# Reading a nanobody interface on a Rossmann-fold oxidoreductase

The target is an oxidoreductase-family protein from Bacillota with an NAD-binding Rossmann fold, possibly a single domain of the full protein. The binder is a 121-residue nanobody. Every structure and every change in binding described here is predicted, not measured.

Target sequence: MERKIRWGLLGSGSIVDRWICGAKQLNDVEIVAVSSRTIESAQKMAQKHDIPLALEYEALLKRTDIDVVYIPVPHPAHKKMAIMAMEHGKSVLVEKPACVNEGELIEVLECAQNNNVFFMYKIFSDDEQDKVIIK

Starting nanobody: QVQLQESGGGLVQPGGSLRLSCAASGRTSNILAESWFRQAPGKEREFVAVAIRVIGITFYADSVQGRFTVSRDDAKNTVYLQMNSLKPEDTAVYYCAILRLEDGGRFEDYWGQGTQVTVSA

Co-folded model of the target and the binder:
Amino acid sequence: MERKIRWGLLGSGSIVDRWICGAKQLNDVEIVAVSSRTIESAQKMAQKHDIPLALEYEALLKRTDIDVVYIPVPHPAHKKMAIMAMEHGKSVLVEKPACVNEGELIEVLECAQNNNVFFMYKIFSDDEQDKVIIK
Amino acid sequence: QVQLQESGGGLVQPGGSLRLSCAASGRTSNILAESWFRQAPGKEREFVAVAIRVIGITFYADSVQGRFTVSRDDAKNTVYLQMNSLKPEDTAVYYCAILRLEDGGRFEDYWGQGTQVTVSA
């Protein structure tokens, strides 16, 4: 039996709406939980898209039934969230980080390697090329 | 459990085009990402392009942005790399790779054997 890739979403904005719509067209994807800055925003997103759980960030990251977390936009604490997720055995997809420097990136990549998970990541800055890093 | 076969490499003149193919066989469900890497002689393997299935978005290395395009034929389990406006610095062995969720809940990467692309007058 093949099981689905189980996702947790850390955001509730329009980019997350687009993400969910695309994911629902796939037969091997399940969205388990959504989180946002407020539980109310997470609840609205969950209800809108029939997602089973709306959780606070930490509660979502501690679940054992999520394989990958999606972080659609940078948040000042998103490095900590990514590290916490990876320390709980979850792979991480970060679409648009705004605040990550080289030192933070090295720390995150070491965490991914130490936990045997994957981290997908795009760096954007005024003077740097866009980069995608797959563990 | 998954086998990848690249094809479409060859010798081409500067400014020319090539289309690489990567056919997947075996257990091809639960793929999170399909990607292309390249390795020139004496250099480290470098990222070229990736397609992330869930978000429908592609990312490209700056050195190929605007010249290379990734696409997918789901019916054939095949991903393509269209390479236009080729330059001598694009000369490399090109590898496709996928990231797949395995039964134990871990992601594993799978790699093809590579196909040579040579851009020379």

Residues are numbered sequentially along each chain, not by an antibody scheme.

The starting design sits on a largely hydrophobic surface. In CDR1, R27, S29 and N30 make polar contacts near the target's N-terminus, while L32 rests on target W7 and M120. CDR2 sets I52 against target L93 and M120, and V54 and I55 against a helix carrying target W19. CDR3 brings L99, L101 and F107 to a patch that includes target I5, V68 and F118. Framework F47 reaches target V132.

## 1. R106L

Binder R106, in CDR3, only grazes target N116. The R106L variant is predicted to bind more loosely than the starting design.

It cannot be placed on the target with confidence, and so light a contact does not explain the loss. R106 stays.

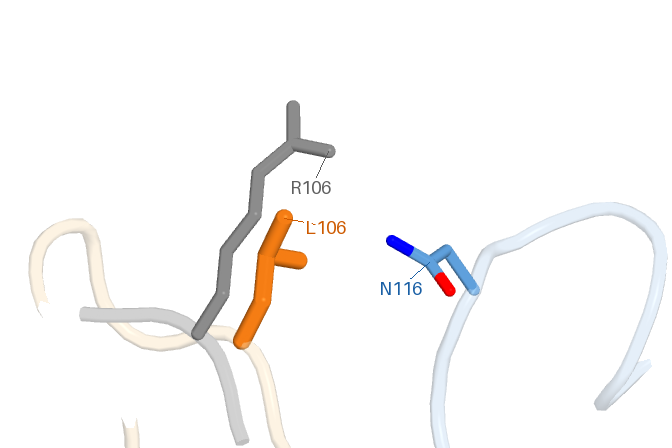
R106L beside target N116, with the old side chain in gray, the new one in orange and target residues in blue. Only one of the repeated predictions is pictured each time, with dashes for its possible hydrogen bonds; the text follows the consensus of the predictions, so the two can differ.

## 2. F59L

Binder F59, in CDR2, lies against target K122 and V132. When F59L is modeled, the complex is destabilized.

No reliable pose emerges. Leucine is still hydrophobic but lacks the broad, flat ring, which suggests that size or aromatic shape matters here. F59 is retained.

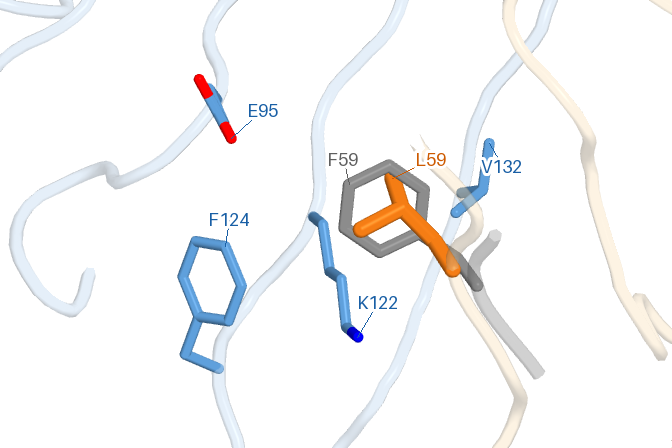
F59L with target E95, K122, F124 and V132.

## 3. N30G

In CDR1, binder N30 hydrogen-bonds to the backbone of target R3, touches target I5, and bonds through its own backbone to target D28. The predicted binding call for N30G is no change.

Glycine keeps only the bond to D28, while binder S29 settles against target E2. The asparagine side chain apparently adds little overall, perhaps because its hydrogen bond merely replaces one to water. The substitution is not adopted.

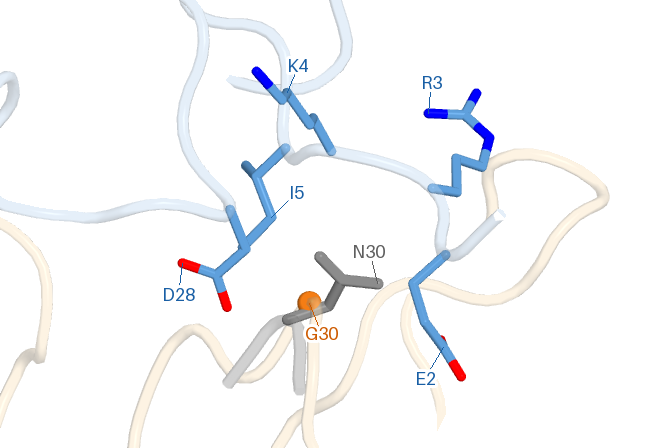
N30G with target E2, R3, K4, I5 and D28.

## 4. F107T

Binder F107, in CDR3, covers target V68, S91 and F118, all on strands. The computed result for F107T is weaker binding.

The variant has no convincing placement. A small, partly polar threonine probably cannot bury this mostly nonpolar patch as the ring does, so F107 remains.

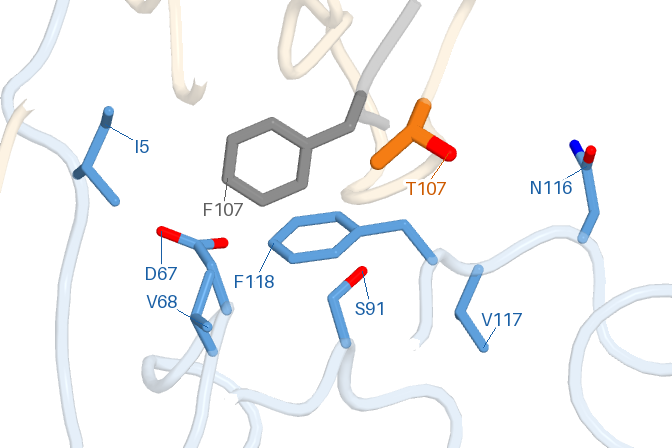
F107T among target residues including I5, V68, S91 and F118.

## 5. R27A

Binder R27, in CDR1, forms a salt bridge with target E2. The R27A variant is predicted to bind less tightly than the best design so far, which is still the starting one.

Its position on the target is uncertain. Alanine has neither the charge nor the reach to pair with E2, a plausible cost in this design. R27 is kept.

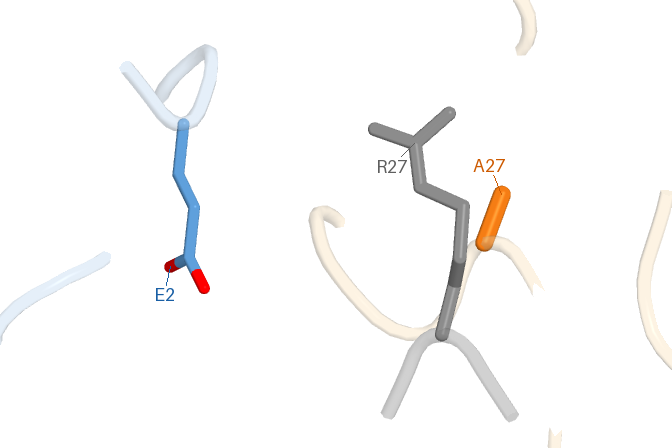
R27A near target E2.

## 6. V54S

Binder V54, in CDR2, nestles among target W7, W19, A23 and L26. Against the best design so far, V54S loses on predicted affinity.

No dependable pose is found. Serine would shed nonpolar surface and put a hydroxyl among hydrophobic side chains, which likely accounts for the result. V54 stays.

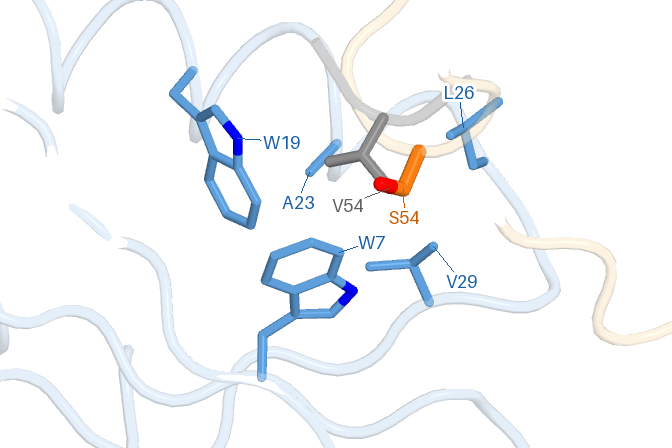
V54S with target W7, W19, A23, L26 and V29.

## 7. R100Y

Binder R100, in CDR3, has only a glancing contact with target E2. With R100Y, the predicted binding is looser than that of the best design so far.

The variant cannot be positioned reliably. Losing a positive charge near E2 may matter, but the contacts do not settle the cause. The substitution is dropped.

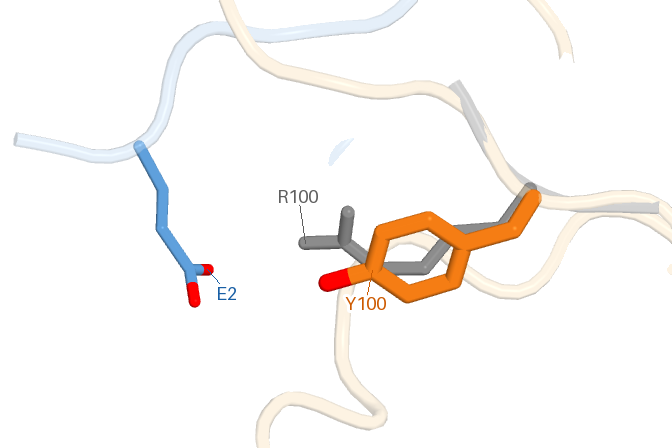
R100Y near target E2, with the variant laid onto the earlier design's pose.

## 8. N30L

Binder N30 uses its side chain to meet the target's R3 backbone and I5, and its own backbone to bond with target D28. Modeling N30L gives a more stable complex.

Leucine lies along target R3, K4 and I5 and preserves the bond to D28. Binder R27 and S29 both lose their polar contacts with target E2, so that salt bridge is not indispensable. Burying nonpolar surface, probably including the carbon-rich stems of arginine and lysine, seems to outweigh those losses. N30L is carried forward.

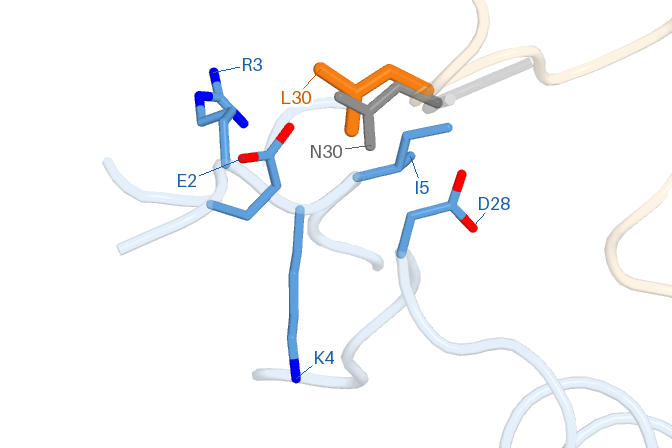
N30L with target E2, R3, K4, I5 and D28.

## 9. G105N

Binder G105, in CDR3, just brushes target R3 and D67. For G105N, the prediction is no change in binding.

Asparagine adds a hydrogen bond to target R3. Such a bond probably competes with water, and replacing glycine may also constrain the loop. The best design so far keeps G105.

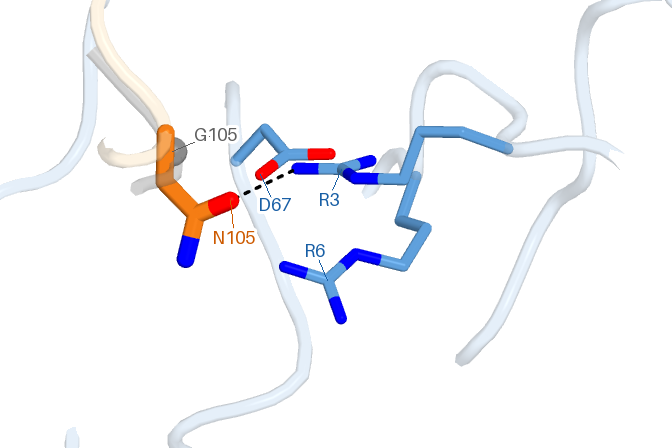
G105N with target R3, R6 and D67.

## 10. I57R

Binder I57, in CDR2, makes only marginal contact with E95 in a target loop. I57R is computed to bind more tightly than the best design so far.

Arginine forms a salt bridge with E95, although it also approaches the like charge of target K122, and binder I55 loses contact with target W19. Pairing a long, positive side chain with the acid apparently more than pays for both. I57R joins N30L.

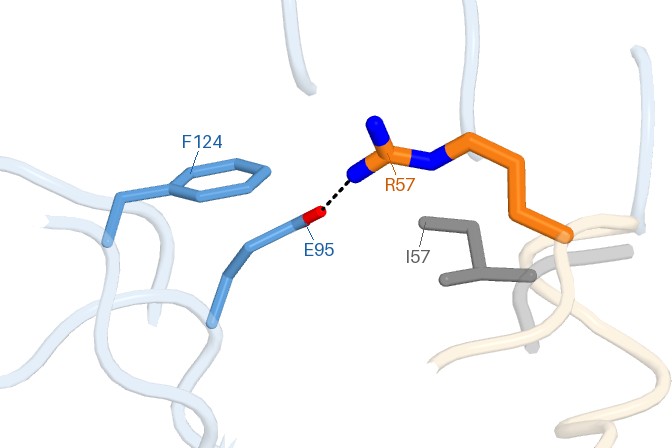
I57R with target E95 and F124.

## 11. I31L

Binder I31, in CDR1, skims target I5 and D28. The I31L variant is expected to bind about as tightly as the best design so far.

Leucine makes the same faint contacts. Elsewhere, binder R106 loses a hydrogen bond it has by now formed with the target's N116 backbone. Exchanging isomers at so peripheral a position likely changes little, and I31 is retained.

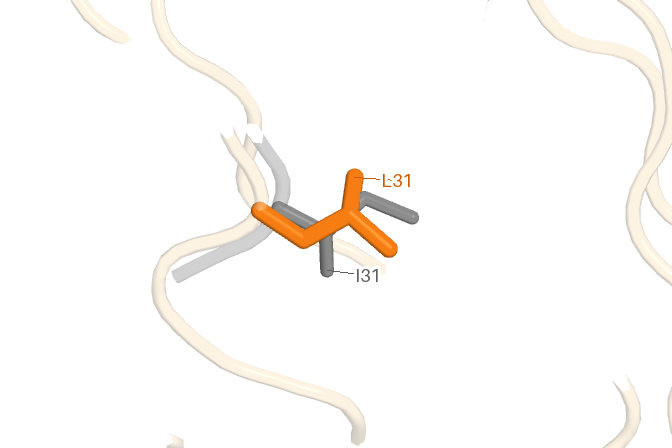
I31L, with no target residue close enough to be drawn.

## 12. I55Y

Binder I55, in CDR2, now rests on target L93. Against the best design so far, I55Y ties on predicted affinity.

Tyrosine leaves L93 for target W19 and E95, hydrogen-bonding to the latter. Binder V54 gains a backbone-to-backbone bond with target A23, while binder R106 loses its bond to the target's N116 backbone. The gains and losses seem to cancel, and I55 stays.

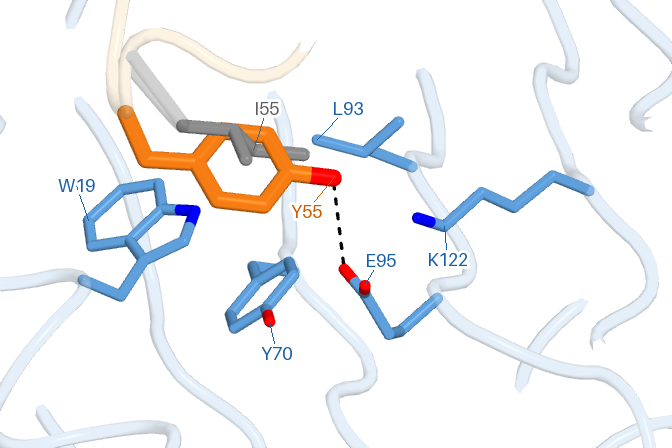
I55Y with target W19, Y70, L93, E95 and K122.

## 13. V50I

Binder V50, in CDR2, touches target V132. In the prediction, V50I is probably indistinguishable from the best design so far.

Isoleucine keeps V132 and also reaches target M120. The extra carbon appears to fit without burying enough surface to matter, so V50 is kept.

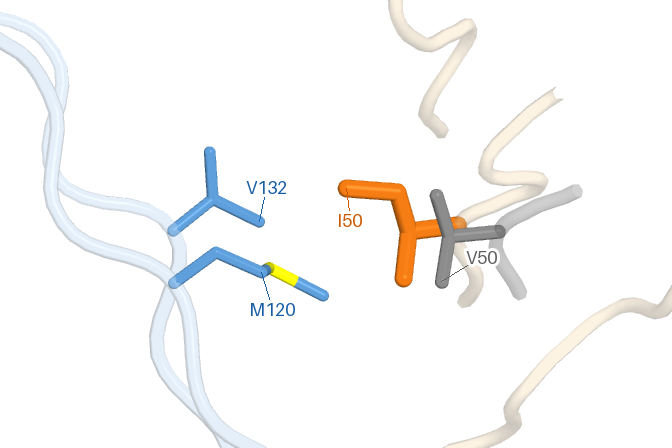
V50I with target M120 and V132.

## 14. F59W

Binder F59 now sits against target K122 and D130. When F59W is modeled, the complex is stabilized.

Tryptophan lies against target E95 and K122, and binder I55 also comes into contact with E95. The larger ring probably covers more of these long side chains, and an aromatic face suits a neighboring lysine. With leucine predicted to be weaker here, the position seems to favor a broad aromatic surface. F59W is carried forward with N30L and I57R.

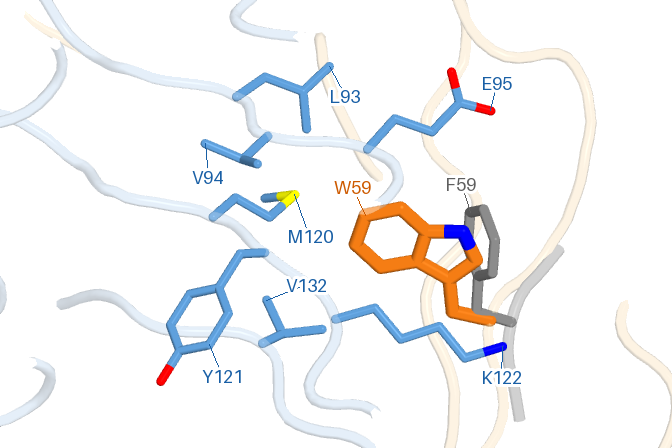
F59W among target residues including L93, E95, M120, K122 and V132.

## 15. L30G

Binder L30 runs along target R3, K4 and I5, with its backbone bonded to target D28. The predicted call for L30G is a large loss against the best design so far.

Of those contacts, only the bond to D28 survives. Binder R27 and S29 recover their polar contacts with target E2, and binder I55 shifts from target L93 to W19, but this evidently does not compensate. Glycine matched asparagine in an earlier background yet falls far short of leucine here, which points to leucine's nonpolar contact as the useful feature. L30 stays.

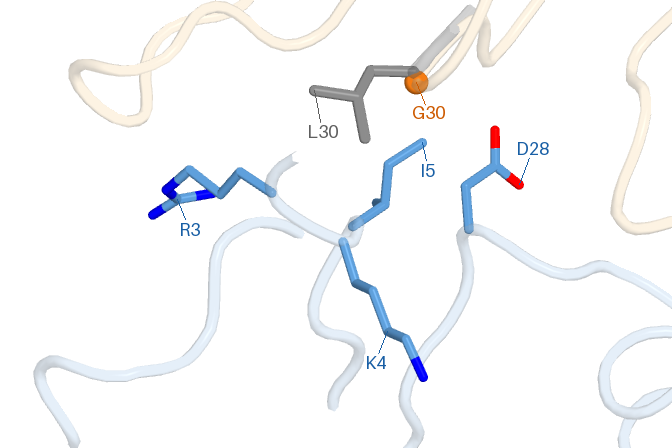
L30G with target R3, K4, I5 and D28.

## The resulting design

The best design overall is variant 14, carrying N30L, I57R and F59W. It is predicted to bind far better than the starting nanobody, with moderate confidence in the modeled interface.

Final nanobody: QVQLQESGGGLVQPGGSLRLSCAASGRTSLILAESWFRQAPGKEREFVAVAIRVIGRTWYADSVQGRFTVSRDDAKNTVYLQMNSLKPEDTAVYYCAILRLEDGGRFEDYWGQGTQVTVSA

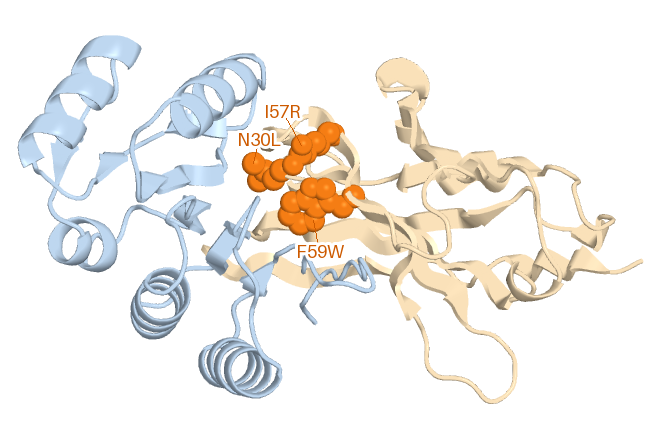
The whole final complex, with the target in pale blue, the binder in pale orange and the side chains that differ from the start as orange spheres.

## What this target wants from a binder

The predictions favor hydrophobic coverage of the target's strands and neighboring helix. Binder position 30 does best, among the residues tried, with leucine along target R3, K4 and I5. Position 54 favors a nonpolar side chain among target W7, W19 and A23, and position 107 a large hydrophobic one over target I5, V68, S91 and F118. Binder L32, F47, I52, L99 and L101 complete this surface, though their individual contributions are untested.

Around target E95 and K122, the predictions favor a long, positive side chain at binder position 57 and a large aromatic at 59. They also favor keeping binder R27, R100 and R106, although each was replaced only in the starting design and the reasons are less clear. In the final model, R106 hydrogen-bonds to the backbone of target N115 and N116.

The predictions weigh against shrinking binder L30 or W59 and against putting small polar residues at 54 or 107. The substitutions tried at binder 31, 50, 55 and 105 bring no predicted benefit, even where they add contacts, so a new contact is best weighed against what it costs elsewhere.